# Antibody Fv substitutions against a Lacticaseibacillus bacteriocin immunity protein

The target is a bacteriocin immunity protein from Lacticaseibacillus: MDEKQAIIVKMLELQHLFGEQTDGTAQMIVLKIKQAIDKLASKRTQGMNIGPQVRSIGYFIRDEMREHHYQLTLEQQTVLLDMESKALDIERKFQPGLALSRIIPF

The starting Fv, numbered sequentially along each chain, is: VH: QVQLVQSGAEVKKPGASVKVSCKASGYTFEYNHINWVRQAPGQGLEWMGWILALIDDTNYAQKVQGRVTMTADTSTSTAYMDLRSLRSDDTAVYYCARSPPSSSDLALDVWGQGTTVTVSS VL: DIVMTQTPLSLSVTPGQPASISCKSSQSLLDSGGHTLLYWYLQKPGQPPQLLIYKASNRFSGVPDRFSGSGSGTDFTLKISRVEAEDVGIYYCMQGNLDSATFGQGTKVEIK

Predicted complex (target, then binder):
Amino acid sequence: MDEKQAIIVKMLELQHLFGEQTDGTAQMIVLKIKQAIDKLASKRTQGMNIGPQVRSIGYFIRDEMREHHYQLTLEQQTVLLDMESKALDIERKFQPGLALSRIIPF
Amino acid sequence: QVQLVQSGAEVKKPGASVKVSCKASGYTFEYNHINWVRQAPGQGLEWMGWILALIDDTNYAQKVQGRVTMTADTSTSTAYMDLRSLRSDDTAVYYCARSPPSSSDLALDVWGQGTTVTVSS
Amino acid sequence: DIVMTQTPLSLSVTPGQPASISCKSSQSLLDSGGHTLLYWYLQKPGQPPQLLIYKASNRFSGVPDRFSGSGSGTDFTLKISRVEAEDVGIYYCMQGNLDSATFGQGTKVEIK
Repeated sequence: MDEKQAIIVKMLELQHLFGEQTDGTAQMIVLKIKQAIDKLASKRTQGMNIGPQVRSIGYFIRDEMREHHYQLTLEQQTVLLDMESKALDIERKFQPGLALSRIIPF
Repeated sequence: QVQLVQSGAEVKKPGASVKVSCKASGYTFEYNHINWVRQAPGQGLEWMGWILALIDDTNYAQKVQGRVTMTADTSTSTAYMDLRSLRSDDTAVYYCARSPPSSSDLALDVWGQGTTVTVSS
Repeated sequence: DIVMTQTPLSLSVTPGQPASISCKSSQSLLDSGGHTLLYWYLQKPGQPPQLLIYKASNRFSGVPDRFSGSGSGTDFTLKISRVEAEDVGIYYCMQGNLDSATFGQGTKVEIK
């Protein structure tokens, strides 16, 4: 399983965890993840698009936590951080020595 | 409502092949694993493998590696299990079962009704 | 492969009484994320299996609270606080590793 596919599996896992909830924020997260999956599953999408797609999801979630006091379950938090870590590792292999991206703590 | 509906019973001779289908409804088919589990008469459950249709990824149990092919058709939300070179000890009920997406584990949360495959000379 | 061993293999219970089923794994089921990959299923007569407990102690949706799972490492227990007629069937534990799942032999529960 290549690196893009591994990220897609993490996105599916995260989407499932939020999909168990019915609140509006969870439903928006599910939609954002679907949009990221659709873009990454396209044959036209290259590996360098993984970072921006993962960050779009992570930034939205952190904005909801900051602005609306949205709470994550431990499992949601763990899967999100693992996905972001894998995406960062992929970006660093593509552009060694670049310190543009880091996982934003909660 | 989440549902898995399997194809009907099969009677086969040793050396033949069988292809069992599993039609999913009520959820996003290609986002979830479809597992195959069999149960010989009077015996316990034996996991055979899974397919994740979105990325066309498969994983087979060692005991059936080389004889099984798992496929999926996302346009019909249907998974297939093809078992070749049948032997009498392949006589079993074959189940499909969904597991939610995960990078580490399987929870078989929805099961099909089962398909009886009888292999006899 | 991880070997799963259930005891007892058969259990006869008076209605309303408790039942307890043991499951032992040949190696730890604790994953790197801190989850215990142990699952319990019930197969009622003439039916497919159904999920009861996931990750050792979590009841699946719709499962009555008389069912509880416990244990860690290699030793696990399913308890039924008050057995009812609808609980008869064969109980299976499973280690749920994504790479290779394995089931215990099953424990048949009957009403006497």

All structures and effects on binding described here are computed predictions, not measurements.

## Step 1: heavy Tyr31Asn

Heavy Tyr31Asn gives a large predicted loss against the starting design, which serves as the initial reference. The tyrosine, in CDR-H1, lies against target Leu12 and Gln15, whereas the asparagine variant cannot be placed reliably on the target. A short polar amide probably cannot cover the nonpolar leucine as an aromatic ring does.

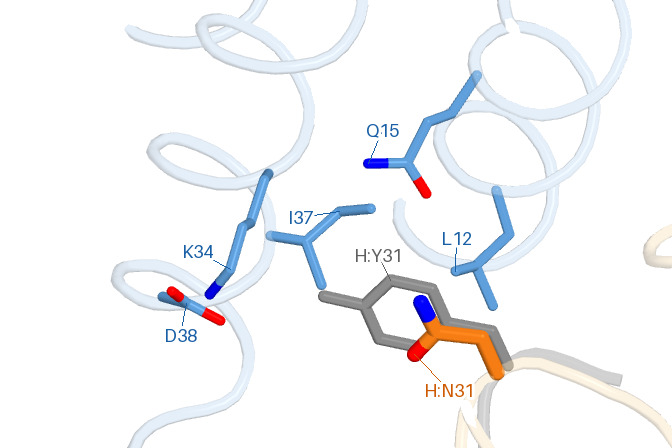
Heavy Tyr31Asn, with the old side chain in gray, the new one in orange and target residues, including Leu12 and Gln15, in blue. The close-ups each come from a single predicted structure, whose polar contacts are dashed; the text goes by what most predictions agree on, which may be fewer bonds.

## Step 2: heavy Pro100Thr

Predicted binding is much weaker with heavy Pro100Thr. In the reference, this CDR-H3 proline rests on target His16; with threonine, no dependable binding mode emerges. A polar side chain that branches next to the backbone may suit neither the loop nor the face of the histidine ring.

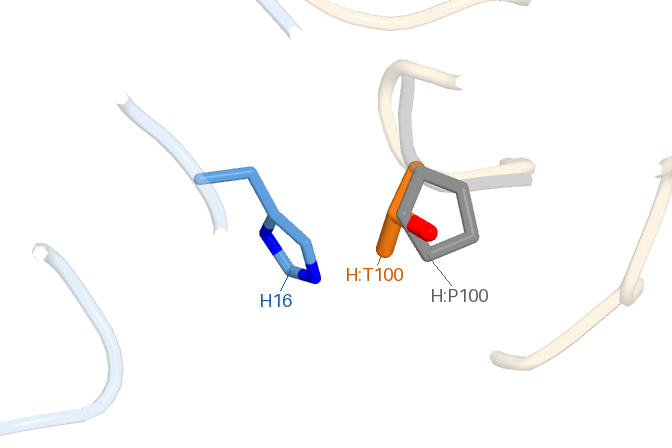
Heavy Pro100Thr beside target His16.

## Step 3: heavy Ile55Val

Heavy Ile55Val scores far below the reference. The CDR-H2 isoleucine packs against target Gln5, and although valine is only one carbon smaller, the variant's placement is uncertain. The extra reach of isoleucine may matter, but the Gln5 contact alone does not explain so large an effect.

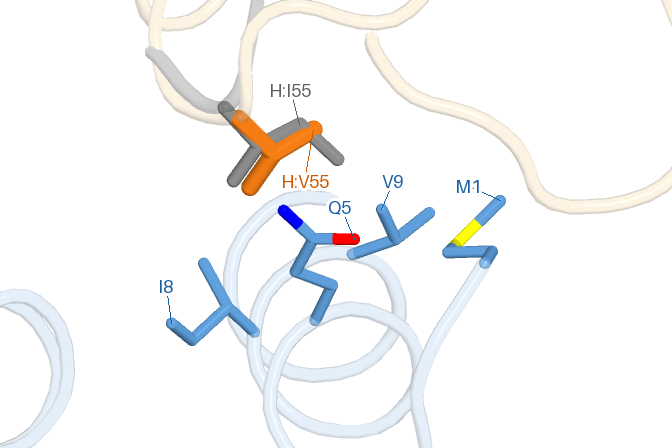
Heavy Ile55Val with target Met1, Gln5, Ile8 and Val9.

## Step 4: heavy Pro101Lys

A large predicted loss follows heavy Pro101Lys. This CDR-H3 proline sits against Leu12, Glu13 and His16 on a target helix. Lysine could in principle pair with the glutamate, yet the variant has no well-defined pose, suggesting that the compact ring or its restraint on the backbone matters more than complementary charge.

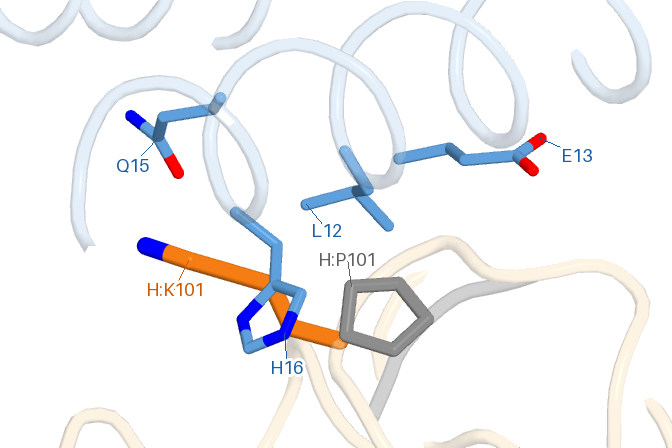
Heavy Pro101Lys laid onto the reference pose, with target Leu12, Glu13, Gln15 and His16.

## Step 5: heavy Tyr31Asp

With heavy Tyr31Asp, predicted binding is far weaker. The ring that meets target Leu12 and Gln15 is again removed, and the complex is again poorly defined. Because neutral asparagine also fares badly, the missing ring is a likelier shared cause than the added charge.

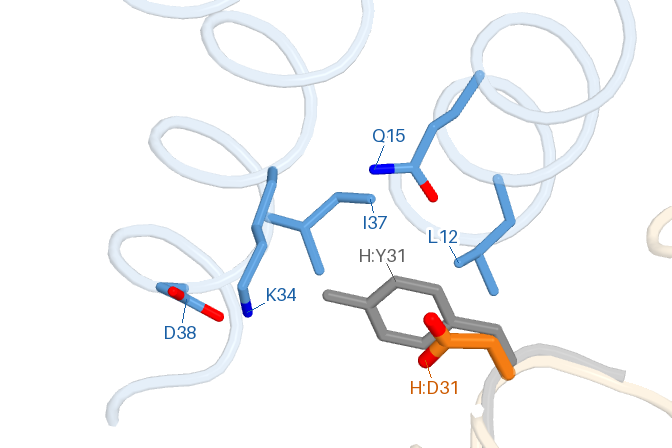
Heavy Tyr31Asp near target Leu12, Gln15, Lys34, Ile37 and Asp38.

## Step 6: heavy Leu54Trp

Heavy Leu54Trp produces a large predicted loss. The CDR-H2 leucine makes a nonpolar contact with target Leu12, and no trustworthy arrangement is found once it is replaced. Tryptophan is also hydrophobic, so its bulk and flat, rigid shape are the more plausible obstacles.

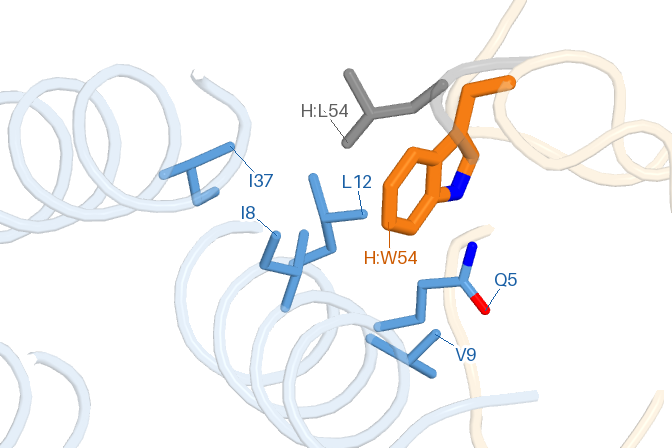
Heavy Leu54Trp with target Gln5, Ile8, Val9, Leu12 and Ile37.

## Step 7: heavy Pro101Gln

The heavy Pro101Gln variant scores far below the reference. Proline's packing against target Leu12, Glu13 and His16 gives way to an uncertain pose. Glutamine is uncharged but fares like lysine, which points to a need for proline's shape or rigidity.

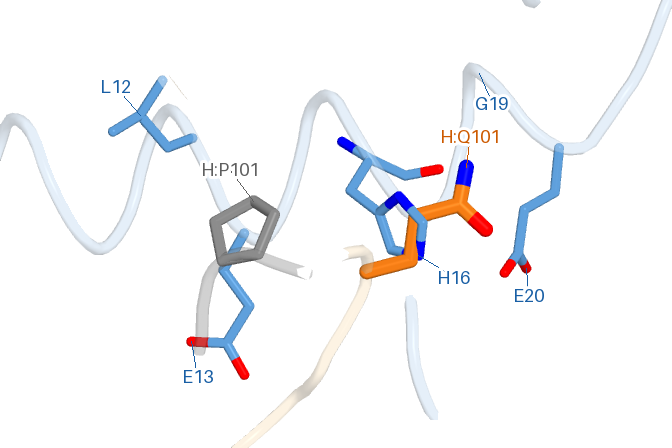
Heavy Pro101Gln superposed on the reference pose, with target residues including Leu12, Glu13 and His16.

## Step 8: heavy Pro100Gln

Heavy Pro100Gln greatly weakens predicted binding. Proline contacts target His16, while the glutamine variant is too uncertain for contacts to be assigned. Glutamine and threonine differ in shape but are both polar, so the histidine may prefer a nonpolar neighbor. The starting design remains the reference.

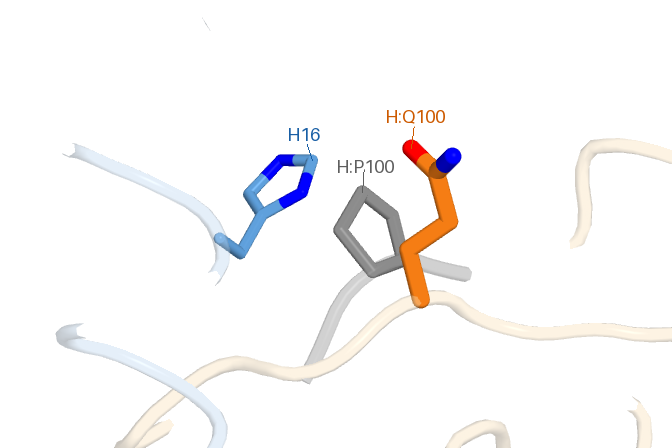
Heavy Pro100Gln next to target His16.

## Step 9: heavy Asp57Leu

Heavy Asp57Leu gives a predicted gain and is carried forward in the new reference. In CDR-H2, aspartate only grazes target Met1, whereas leucine packs against it. Elsewhere, heavy Leu52 gains contact with target Leu12, and heavy Tyr31 loses its contact with target Gln15. The benefit may come from removing a carboxylate that is costly to shield from water beside a nonpolar surface; this step alone cannot show whether the Met1 packing contributes.

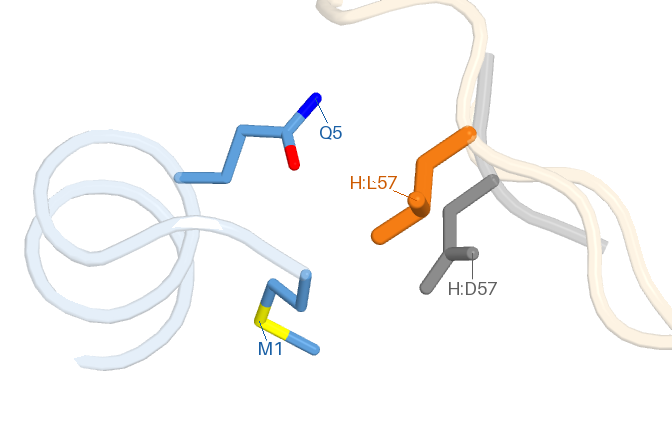
Heavy Asp57Leu with target Met1 and Gln5.

## Step 10: light Gly33Arg

Predicted binding is stronger with light Gly33Arg, and this variant becomes the reference. The CDR-L1 glycine has no consistent contact with the target. Arginine forms salt bridges with target Glu13 and Asp82 and lies against Thr78, although it also approaches the like charge of Lys10. The hydrogen bond from heavy Ser103 to target Lys10 disappears, as does the salt bridge from light Lys55 to target Glu75. A long cationic side chain linking acidic residues appears to outweigh these costs.

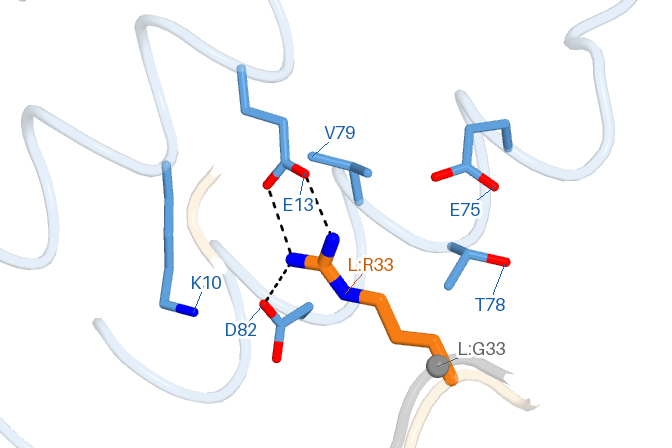
Light Gly33Arg among target Lys10, Glu13, Glu75, Thr78, Val79 and Asp82.

## Step 11: heavy Ser102Glu

Heavy Ser102Glu causes a large predicted loss. The CDR-H3 serine hydrogen-bonds to target Glu13, and the glutamate variant has no reliable pose. Exchanging a small hydrogen-bond donor for a longer, negative side chain probably both removes that bond and repels the target carboxylate.

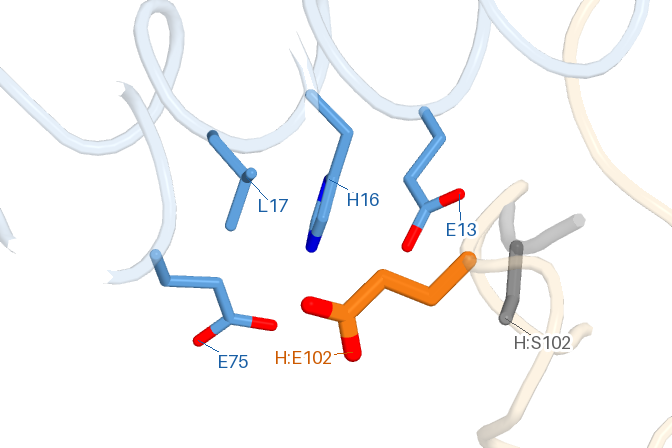
Heavy Ser102Glu with target Glu13, His16, Leu17 and Glu75.

## Step 12: heavy Leu57Ala

Heavy Leu57Ala scores about level with the reference, which keeps leucine. Alanine only brushes target Met1, where leucine packs, and a backbone hydrogen bond appears between heavy Ile55 and target Gln5. That bond may compensate, but the result also suggests that the gain in step 9 owes more to removing aspartate than to covering the methionine.

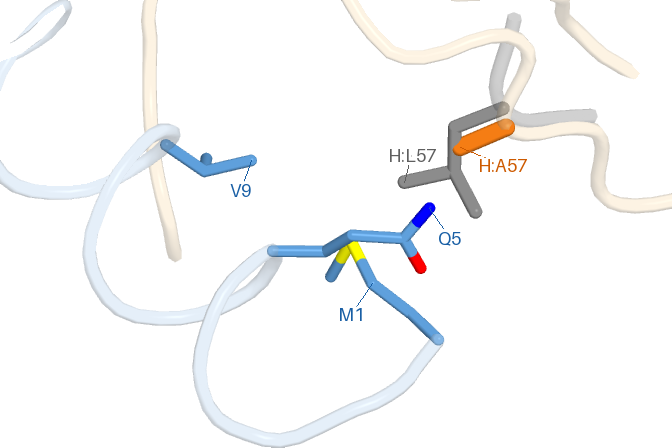
Heavy Leu57Ala near target Met1, Gln5 and Val9.

## Step 13: heavy His33Phe

Heavy His33Phe scores above the reference and is retained. The CDR-H1 histidine makes no persistent target contact, and phenylalanine only just reaches target Val9. Elsewhere, heavy Pro101 recovers the packing on target Glu13 seen in the starting design, and light Lys55 regains its salt bridge with target Glu75. The direct contact explains little; the nonpolar ring may instead help position the neighboring loops.

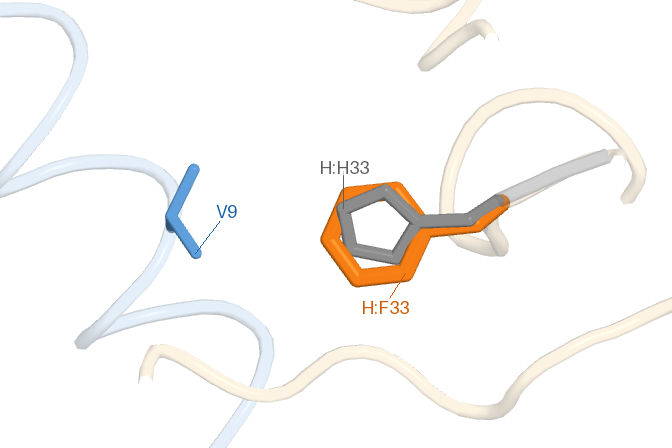
Heavy His33Phe beside target Val9.

## Step 14: heavy Leu57Trp

With heavy Leu57Trp, predicted binding is weaker, so leucine stays. Tryptophan keeps the contact with target Met1 and extends to Val9, while heavy Ile55 gains a backbone hydrogen bond to target Gln5. These added contacts do not account for the loss, although the large indole may be awkward to accommodate where leucine and alanine both fit.

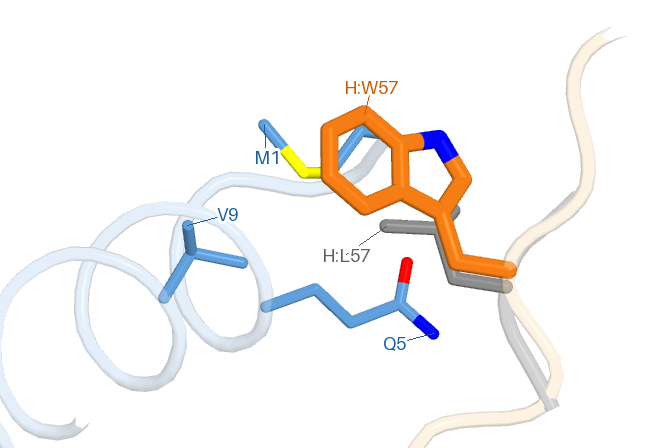
Heavy Leu57Trp with target Met1, Gln5 and Val9.

## Step 15: heavy Pro101Arg

Heavy Pro101Arg leads to a large predicted loss. Without the proline against target Leu12, Glu13 and His16, the Fv has no convincing placement. Arginine, lysine and glutamine are all long, flexible and polar, and their shared outcome suggests that this site favors a compact ring.

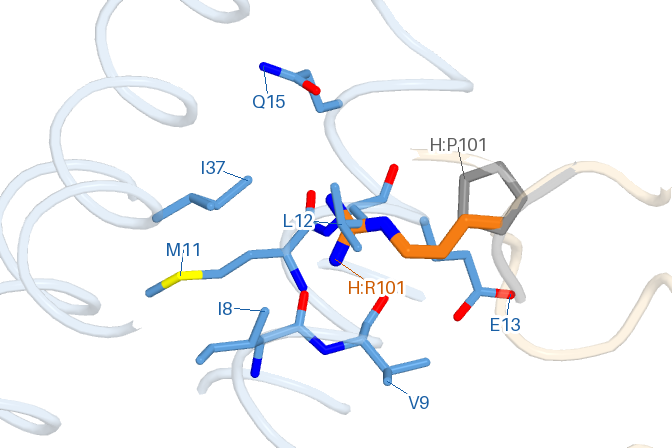
Heavy Pro101Arg laid onto the reference pose, with target residues including Val9, Leu12, Glu13 and Gln15.

## Step 16: heavy Pro100Leu

Predicted binding is essentially unchanged by heavy Pro100Leu, and the reference keeps proline. Leucine takes over the packing against target His16, though the salt bridge between light Lys55 and target Glu75 is lost. Nonpolar character therefore seems more important here than the proline ring itself. The comparison is imperfect, because the threonine and glutamine variants derive from an earlier reference.

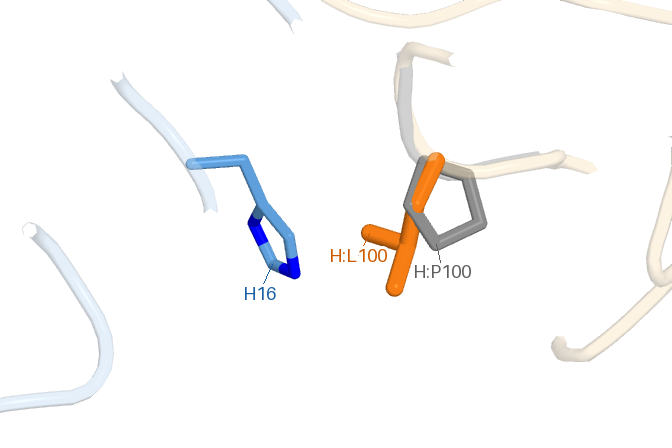
Heavy Pro100Leu alongside target His16.

## Step 17: light Asn97Asp

Light Asn97Asp yields neither a clear predicted gain nor a loss, and is not adopted. Neither residue at this CDR-L3 position holds a lasting contact with the target, so the added charge probably lies too far away to matter.

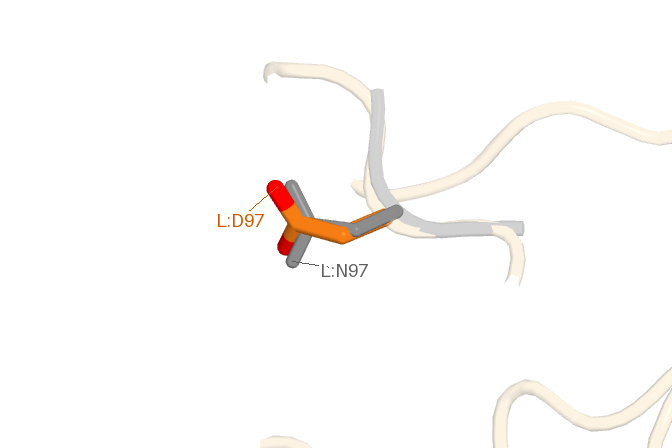
Light Asn97Asp, with no target residue close enough to be drawn.

## Step 18: heavy Ile55His

Heavy Ile55His scores far below the reference and is not kept. Isoleucine packs against target Gln5 and Ile8, whereas histidine meets target Leu12 and Ile37 in a shifted pose. Heavy Leu57 moves from target Met1 to Ile8, while heavy Trp50 packs against that methionine and heavy Asn59 hydrogen-bonds to its backbone. Heavy Tyr31 and Leu52 both lose contact with target Leu12. The more polar ring appears to displace the nonpolar cluster, and the new contacts do not seem to compensate.

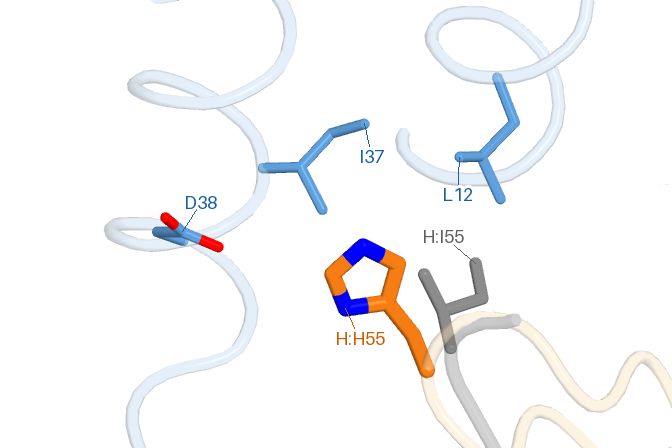
Heavy Ile55His, with the reference binder laid onto the new pose, near target Leu12, Ile37 and Asp38.

## Final design: heavy His33Phe, heavy Asp57Leu and light Gly33Arg

The best design overall is the reference set in step 13, which carries heavy Asp57Leu, light Gly33Arg and heavy His33Phe. Its predicted binding is much stronger than that of the starting design, and its interface is modelled with confidence.

Its sequence is: VH: QVQLVQSGAEVKKPGASVKVSCKASGYTFEYNFINWVRQAPGQGLEWMGWILALIDLTNYAQKVQGRVTMTADTSTSTAYMDLRSLRSDDTAVYYCARSPPSSSDLALDVWGQGTTVTVSS VL: DIVMTQTPLSLSVTPGQPASISCKSSQSLLDSRGHTLLYWYLQKPGQPPQLLIYKASNRFSGVPDRFSGSGSGTDFTLKISRVEAEDVGIYYCMQGNLDSATFGQGTKVEIK

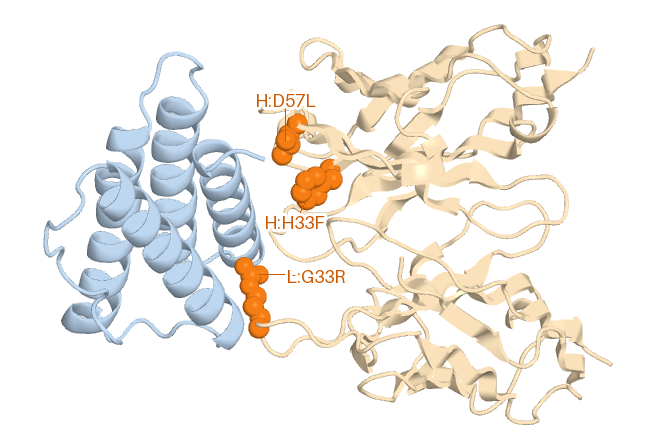
The whole final complex, with the target in pale blue, the binder in pale orange and the side chains that differ from the start as orange spheres.

## What the predictions favor against this target

The predictions favor closely fitted, largely nonpolar side chains along the helical target surface from Gln5 to His16. Heavy Tyr31, Leu52 and Leu54 gather on target Leu12, and heavy Ile55 covers target Gln5 and Ile8. Heavy position 101 favors proline, while heavy position 100 accepts proline or leucine against target His16. Leucine or alanine suits heavy position 57, and phenylalanine is preferred to histidine at heavy position 33.

The favored polar contacts center on target Glu13, which receives hydrogen bonds from heavy Ser102 and Ser103 and a salt bridge from light Arg33. That arginine also pairs with target Asp82, and light Lys55 pairs with target Glu75.

In the heavy chain, the predictions disfavor short polar replacements for Tyr31, tryptophan at 54 or 57, aspartate at 57, valine or histidine at 55, polar residues at 100, long flexible ones at 101, and an acidic side chain at 102 facing target Glu13.